The binder covered a mostly helical surface of an acylphosphatase from Euryarchaeota, where exposed hydrophobic side chains lay beside acidic ones, bordered by loops and the C-terminal tail. The starting design was a helical minibinder of 75 residues.

Target sequence: MKVRAIITGRGVHDVGYRLYLLERALDTGFQRFYAKIQVQNGAEQVVVQYEGEPGQVDALGSIIREEHPPGVDIEHIAFEACAWDVVPVTDYLDLLIVEQLSLIAPL

Starting binder: DELERFLARLASVGDAEFRREFERNFDELRDIVRERSPSPRRADELLRLMKRGFARDPARMKRTVEAYLEKAARR

This is the structural model for those sequences.
């Protein structure tokens, strides 16, 4: 099953939402996971794409609906079928590590 | 750059030795990351990401470090 979740709300970009969800996905055993931040019509969003067994997909979906990092003001969470293959979680993990290392770059 | 020199030293060993080298030097990595990060949360996030990458696939983590170093060298 392939799902795309779209989390819209104030403060969703500043609370480490991508890492929060990645850790949940890894703990659930997902092999394919991706998350990005974006702004759509002035609204902050976190877009999450995940692919796995139906039980895994249900578990992560429940977490997305019911658990949030502290400090967010959730307006809306939408779920839809993801039409495209989701990248391997290891590729996404590498991307985040390089991104985060670059953000603590030298003076 | 202290971080770049540190990571280069860790990555200079072979794939078989990288697990031990990373584990032996993690406290030093943590100190460097904490000193350079704009906040404790950002430092903690990076350290957790690196630990997760290492636990999942140490050889791949080594190559990710090498890719970062190559990118940094072009600045």
């Amino acid at each position: 099953m392939k799902v795309r979740a779209i989390i819209t709300g104030r403060g969703v970009h500043d609370v480490g939402y991508r890492l929060y969800l990645l850790e949940r996905a890894l703990d659930t055993g997902f092999q394919r996971f991706y998350a990005k931040i974006q702004v759509q019509n002035g609204a902050e969003q976190v877009v999450v794409q995940y692919e796995g067994e139906p039980g895994q997909v249900d578990a992560l979906g429940s977490i997305i609906r019911e658990e949030h990092p502290p400090g967010v003001d959730i307006e809306h969470i939408a779920f839809e079928a993801c039409a495209w293959d989701v990248v391997p979680v290891t590729d996404y993990l590498d991307l985040l590590i390089v991104e985060q290392l670059s953000l603590i770059a030298p003076l | 750059d202290e971080l770049e020199r540190f990571l280069a030293r860790l990555a200079s060993v072979g794939d078989a030795e990288f697990r031990r080298e990373f584990e032996r030097n993690f406290d030093e990595l943590r100190d460097i990351v904490r000193e350079r990060s704009p906040s404790p949360r950002r430092a903690d996030e990076l350290l957790r990401l690196m630990k997760r990458g290492f636990a999942r696939d140490p050889a791949r983590m080594k190559r990710t470090v090498e890719a970062y170093l190559e990118k940094a060298a072009r600045r």

Every effect described here came from comparing computer-predicted interfaces, so neither structures nor outcomes were measured. Each variant was built on the current lead, the best design up to that point, and judged against it.

## Variant 1: R36A+A59V

With R36A+A59V, the predicted affinity of the binder for the target rose. In binder helix 2, R36 had hydrogen-bonded to the backbone of target I104 and rested against P106, whereas alanine only grazed I104. Binder S37 took over from L3 and V33 against that isoleucine, and binder Y68 gained a hydrogen bond to the backbone of target A105.

Position 59, in helix 4, made no lasting target contact before or after. Removing the arginine may have let the target's tail settle differently, but neither mutation was tested alone. Both were carried forward.

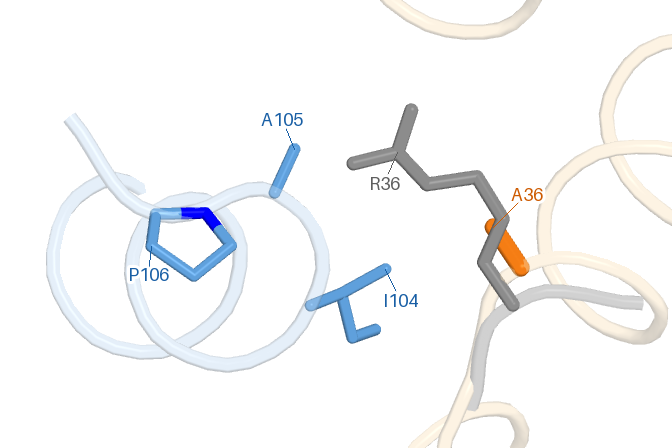
R36A beside target I104, A105 and P106, with the old side chain in gray, the new one in orange and target residues in blue. Here and below, any dashes link polar atoms that lie close in one sampled model; the discussion ignores those that don't recur across predictions.

## Variant 2: L3E

When L3E was made in this binder, predicted binding went down sharply. The leucine, in helix 1, had lightly brushed target L101, I104 and A105. Glutamate made firmer contact with I104, but placing a charge against this hydrophobic patch probably cost more in lost hydration than the contact returned. L3 was retained.

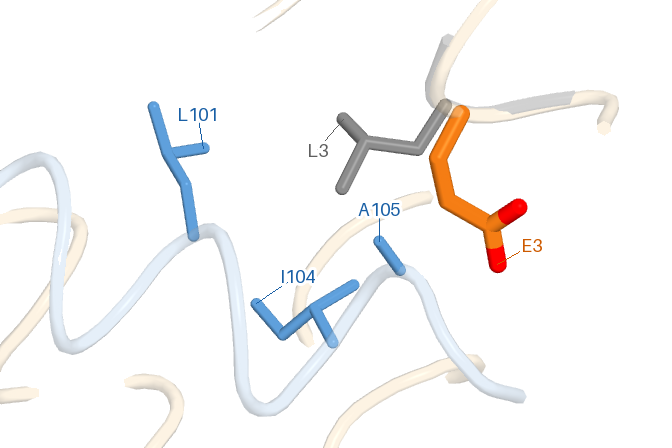
L3E with target L101, I104 and A105.

## Variant 3: G53I

Under G53I, modelled binding was far worse. Glycine in helix 3 had scarcely reached target L93, while isoleucine pressed against both L93 and I97. Along the same helix, binder R48, L49 and R52 lost their packing against target L19, Q100 and E23, respectively. The bulky, branched side chain may have wedged the helix out of position, and it was dropped.

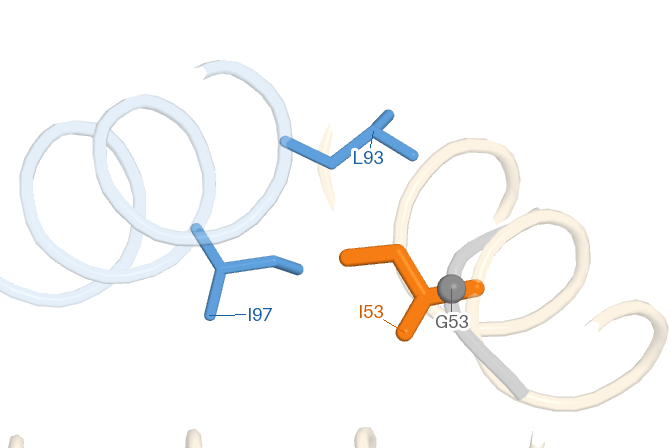
G53I with target L93 and I97.

## Variant 4: G53A

Once the binder carried G53A, its computed affinity rose. Alanine only skimmed target L93 and I97 and, unlike isoleucine, cost no neighboring contacts. A methyl group was plausibly small enough for the space, and alanine also favors a helix more than glycine does. G53A joined R36A+A59V in the current lead.

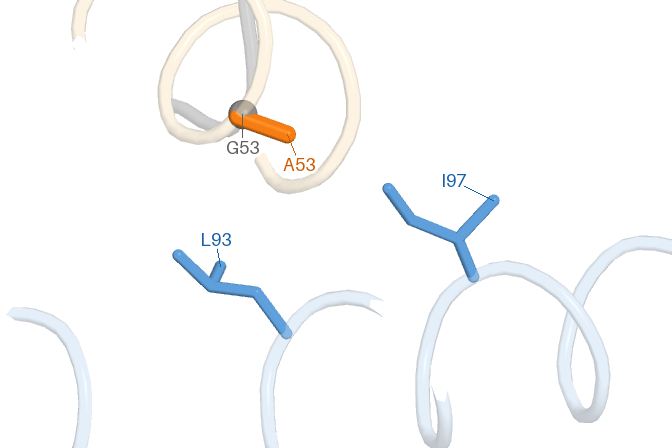
G53A with target L93 and I97.

## Variant 5: Y68F

When introduced into this binder, Y68F had essentially no effect on predicted binding. Removing the hydroxyl from this helix 4 residue removed its hydrogen bond to the backbone of target A105. The ring stayed against target L101 and L107 and also met S102, suggesting that aromatic packing mattered more than the bond. The current lead kept tyrosine.

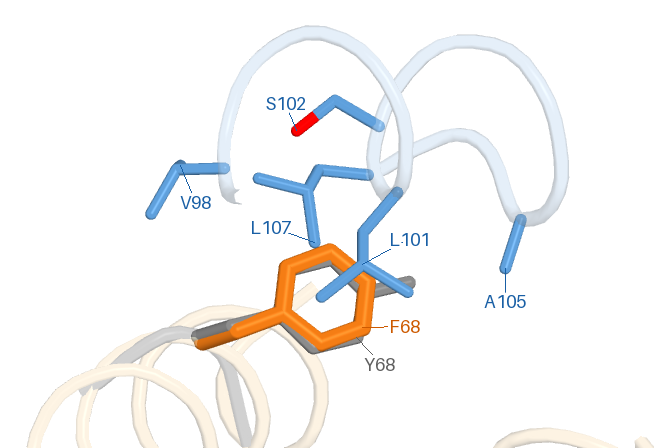
Y68F with target V98, L101, S102, A105 and L107.

## Variant 6: R52N+R75M

R52N+R75M made modelled binding deteriorate greatly versus the current lead. In helix 3, R52 had formed salt bridges with target E23 and D27. The shorter, neutral asparagine kept contact with target L26 but replaced those bridges with a hydrogen bond to E23.

At the binder's C-terminus, methionine lay against target L107 as arginine had, although binder K71 lost its contact there. The missing charge pairing was a likely cost, but the two mutations could not be separated, and neither was kept.

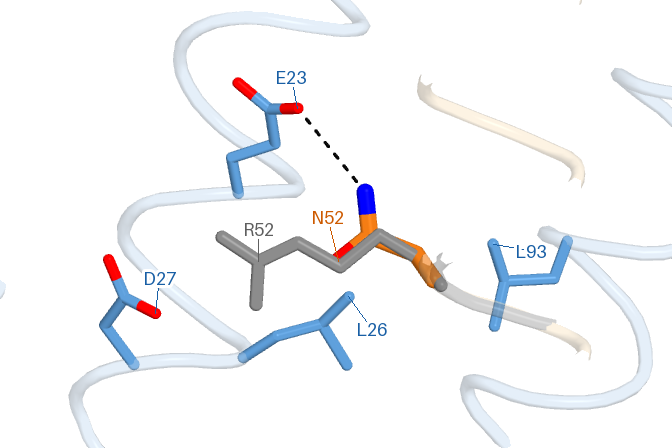
R52N with target E23, L26, D27 and L93.

## Variant 7: R75L

With R75L, predicted affinity fell. Both side chains rested against target L107, and binder R41 even gained a hydrogen bond to the backbone of target D14. The contacts did not explain the decline, and arginine stayed.

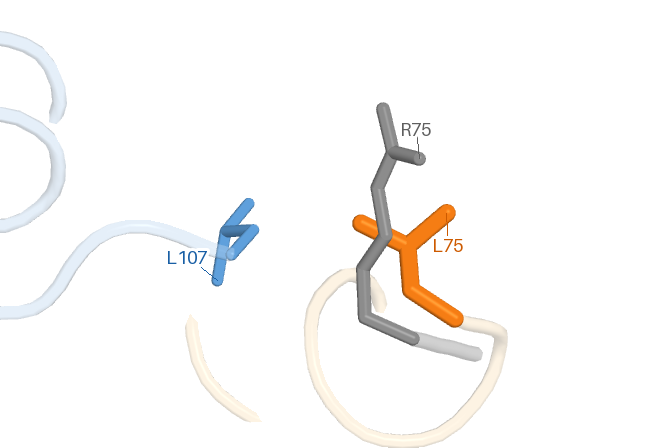
R75L with target L107.

## Variant 8: M50V+R52V

On making M50V+R52V in helix 3, computed binding went down. Binder M50 had been in marginal contact with target I97, and valine had no stable partner. At position 52, valine met target L93 but gave up the salt bridges to E23 and D27 and the packing against L26. Binder R56 also lost its hydrogen bond to target Q31. Shorter reach, lost charge and valine's weak preference for helices could all have contributed, and the pair was discarded.

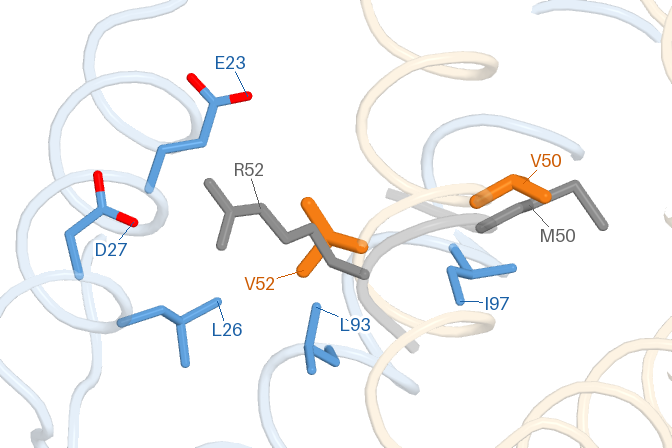
M50V+R52V with target E23, L26, D27, L93 and I97.

## Variant 9: R48E+K71R

Under R48E+K71R, binding was predicted to be worse. R48, in helix 3, had lain against target L19 and formed a salt bridge with E23. Glutamate instead put a negative charge near that acid, and binder R52 lost its own bridge to it. In helix 4, K71R preserved both the charge and the contact with target L107. Repulsion was therefore the likelier cause, though it was not isolated, and neither mutation advanced.

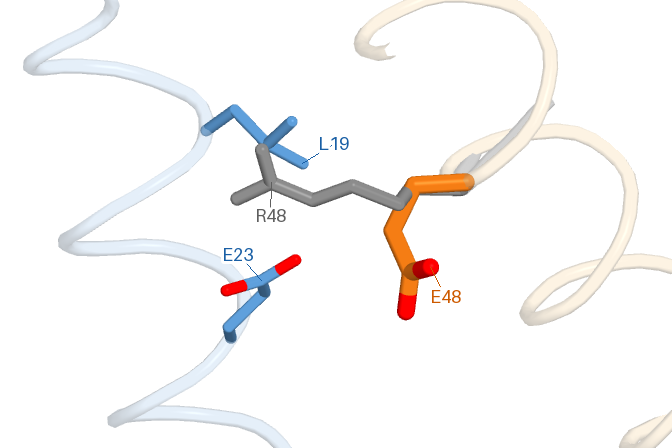
R48E with target L19 and E23.

## Variant 10: R42V+R52K

When the binder carried R42V+R52K, its expected affinity held roughly steady. Lysine preserved the salt bridges to target E23 and D27, which asparagine and valine had lost, consistent with a need for positive charge at position 52.

Earlier in helix 3, valine gave up R42's packing against target L103 and I104 for glancing contacts with V15, G16, L19 and Q100. Binder R41 picked up target V15 and P70, perhaps compensating. The current lead was unchanged.

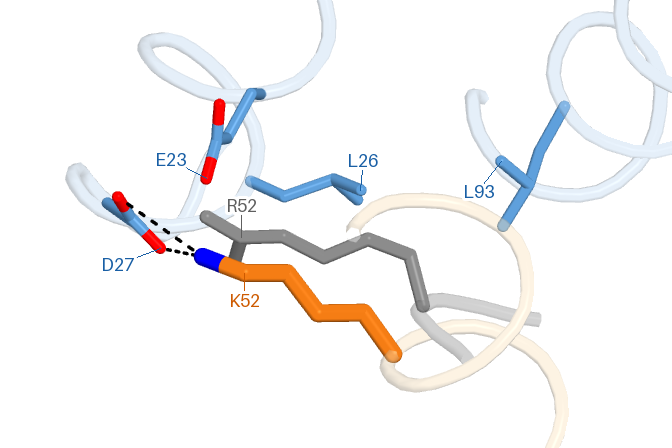
R52K with target E23, L26, D27 and L93.

## Variant 11: T64N

Introducing T64N severely impaired predicted binding. Like threonine, asparagine at this helix 4 site hydrogen-bonded to target D94 and sat against D94 and I97, so its own contacts offered no explanation. Contacts shifted along helix 3, with gains at binder R41 and A53 but losses at R42, R48 and R52, including R52's salt bridge to target E23. Threonine's shape may have helped to seat the binder as a whole, and it was retained.

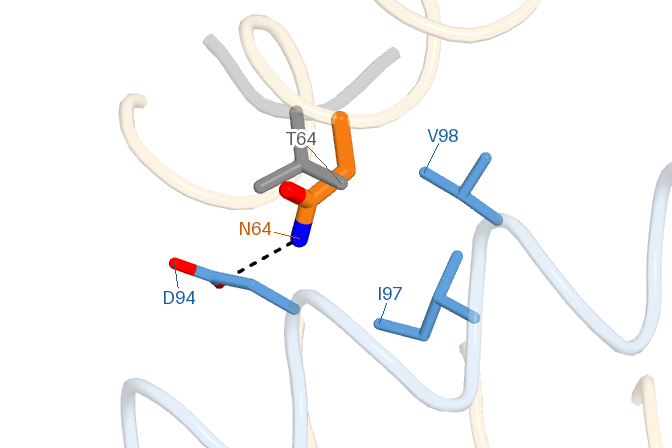
T64N with target D94, I97 and V98.

## Variant 12: L7F+R75F

L7F+R75F left computed binding far below that of the current lead. L7, in helix 1, had just reached target L101, and R75 had leaned on target L107. Neither phenylalanine found a consistent partner. Binder V65 and Y68 gained contacts, while T64 came away from target I97. The larger rings may have disturbed how the helices fitted together, but their separate effects were unknown, and both were dropped.

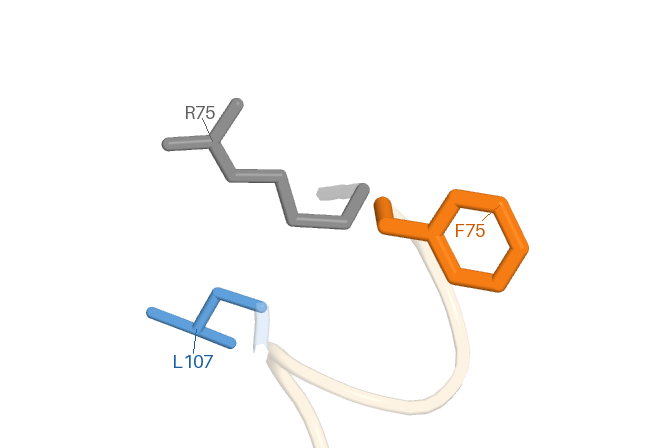
R75F with target L107.

## Variant 13: R41M

With R41M, predicted affinity stayed about where it was. Near the start of helix 3, arginine had only brushed the target loop of D14, V15 and G16, while methionine settled against V15. This peripheral site appeared to tolerate either long side chain, and the current lead kept R41.

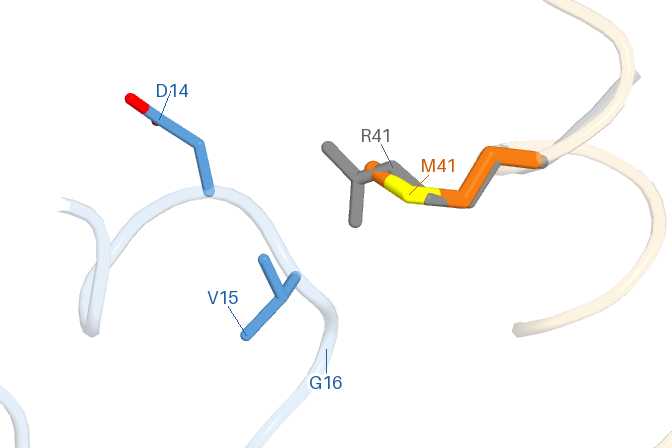
R41M with target D14, V15 and G16.

## Variant 14: L3K

When L3K was made, modelled binding went down steeply. Of leucine's light contacts with target L101, I104 and A105, lysine retained only I104. Binder Y68 gained packing, but S37 lost target I104 and T64 lost target I97. Both charges had now fared badly at position 3, suggesting a need for a hydrophobic residue, perhaps partly to support the binder's own fold. Leucine stayed.

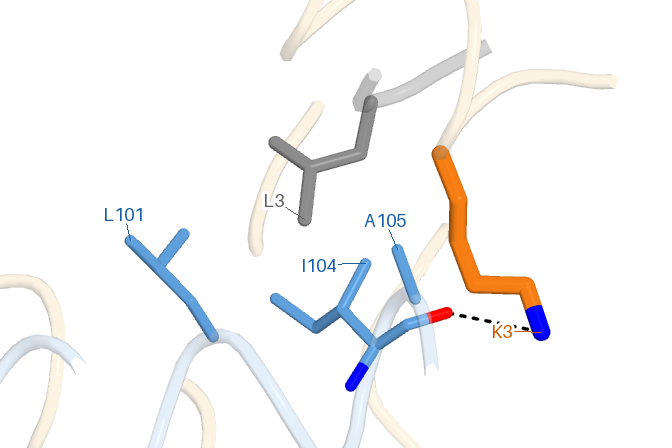
L3K with target L101, I104 and A105.

## Variant 15: E45L

Under E45L, predicted binding was better. Glutamate in helix 3 had rested against target L19, and leucine reached both L19 and Y20. A nonpolar side chain probably suited this patch better, and it also removed a negative charge from the neighborhood of target E23. Around target I104, binder L3 and V33 regained contact as S37 and L46 lost it. E45L was carried forward.

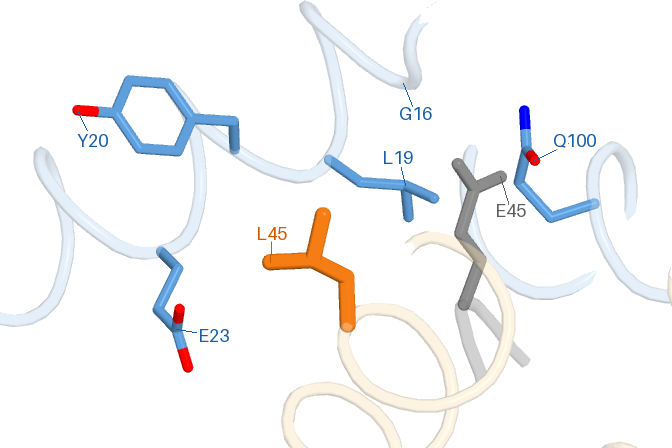
E45L with target G16, L19, Y20, E23 and Q100.

## Variant 16: L46H+A72L

Once the binder carried L46H+A72L, its computed affinity fell sharply. L46, in helix 3, had packed against target I97 and Q100. Histidine exchanged I97 for L19 and hydrogen-bonded to Q100, while the new leucine in helix 4 reached target A105 and L107.

Despite these additions, binder L45 lost target Y20 and binder L49 lost target L93. A polar ring may have disrupted the hydrophobic center, or the larger residue at 72 may have shifted the fit. Neither was kept.

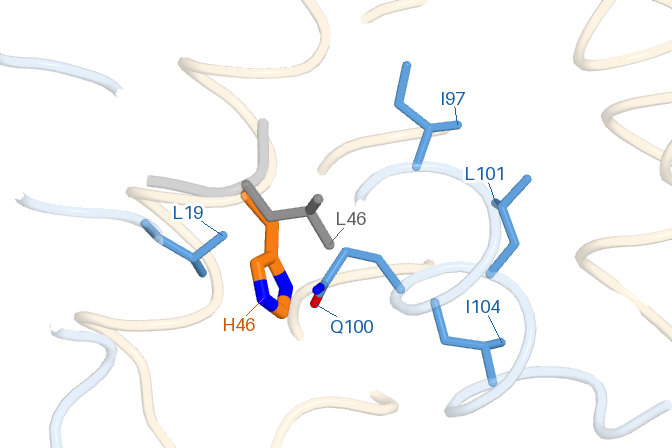
L46H with target L19, I97, Q100, L101 and I104.

## Variant 17: L7W

When introduced into this binder, L7W impaired predicted binding. In the current lead, L7 sat against target L101, which tryptophan hardly reached despite its size. Binder M61 gained contact with target I97, but L46 lost it, and binder Y68 lost target S102. As with phenylalanine, an aromatic ring may have been too bulky for this part of helix 1. Leucine remained.

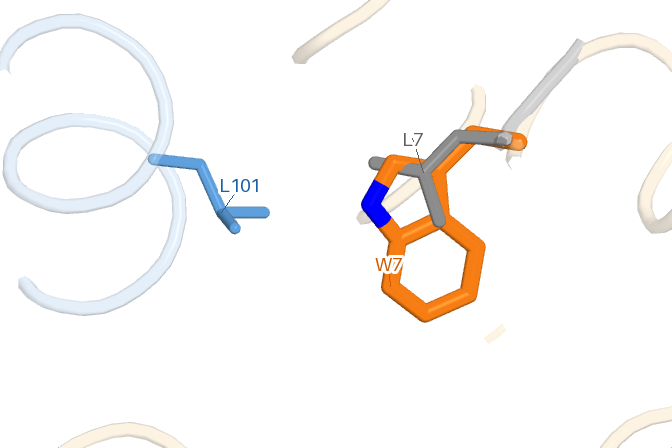
L7W with target L101.

## Variant 18: L49E

L49E caused modelled binding to deteriorate greatly versus the current lead. From the middle of helix 3, leucine had nestled among target L19, L22, E23 and L93. Glutamate lost L22 and L93 and brought its negative charge close to E23. Lost hydrophobic packing and repulsion probably acted together, and the mutation was dropped.

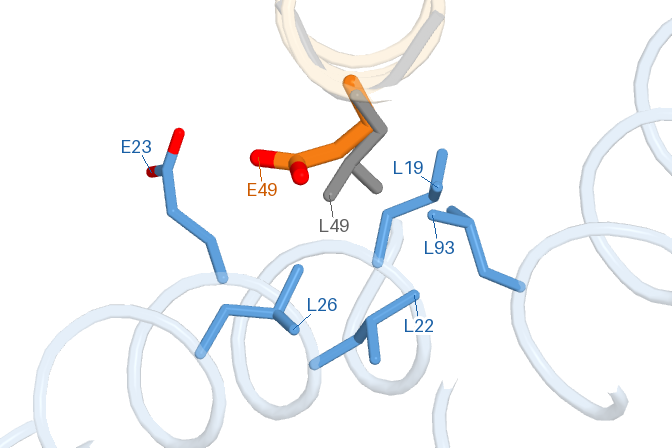
L49E with target L19, L22, E23, L26 and L93.

## The final design

The best design was variant 15, which carried R36A+E45L+G53A+A59V. It was predicted to bind far better than the starting binder, and its interface was modelled with confidence.

Final binder: DELERFLARLASVGDAEFRREFERNFDELRDIVREASPSPRRADLLLRLMKRAFARDPVRMKRTVEAYLEKAARR

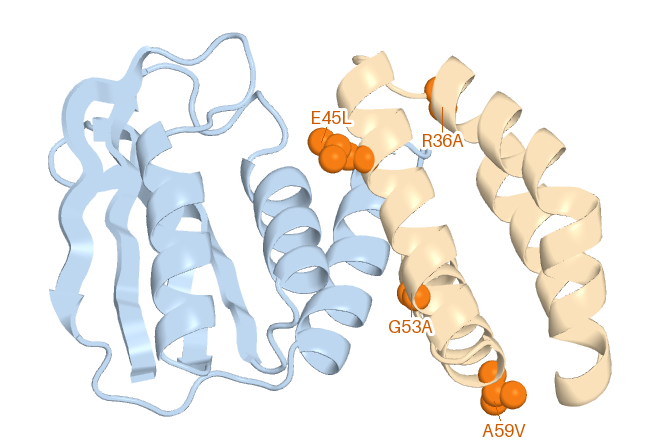
The whole final complex, with the target in pale blue, the binder in pale orange and side chains that differ from the start as orange spheres.

## What this target wanted from a binder

The predictions favored a hydrophobic face on binder helix 3, with L45 against target L19 and Y20, L49 among target L19, L22 and L93, and L46 and M50 against target I97. Position 53 did best with a small alanine. Binder L3 and L7 extended this surface toward target L101 and I104, and position 68 accepted either tyrosine or phenylalanine.

Around that center, they favored positive charge facing the target's acids: binder R48 near target E23, and arginine or lysine at 52 near target D27. Binder R60 paired with target D91 and D94, though it was never varied. Threonine was preferred at 64, against target D94 and I97, and arginine at 75, beside target L107.

The changes to avoid, according to the predictions, were charge at binder position 3, acids facing target E23, and extra bulk at 7 or 53. Short neutral residues at 52 and histidine at 46 were also suspect, though tested only alongside other mutations. Added contacts alone were not enough, and the favored side chains matched the local chemistry while fitting the available space.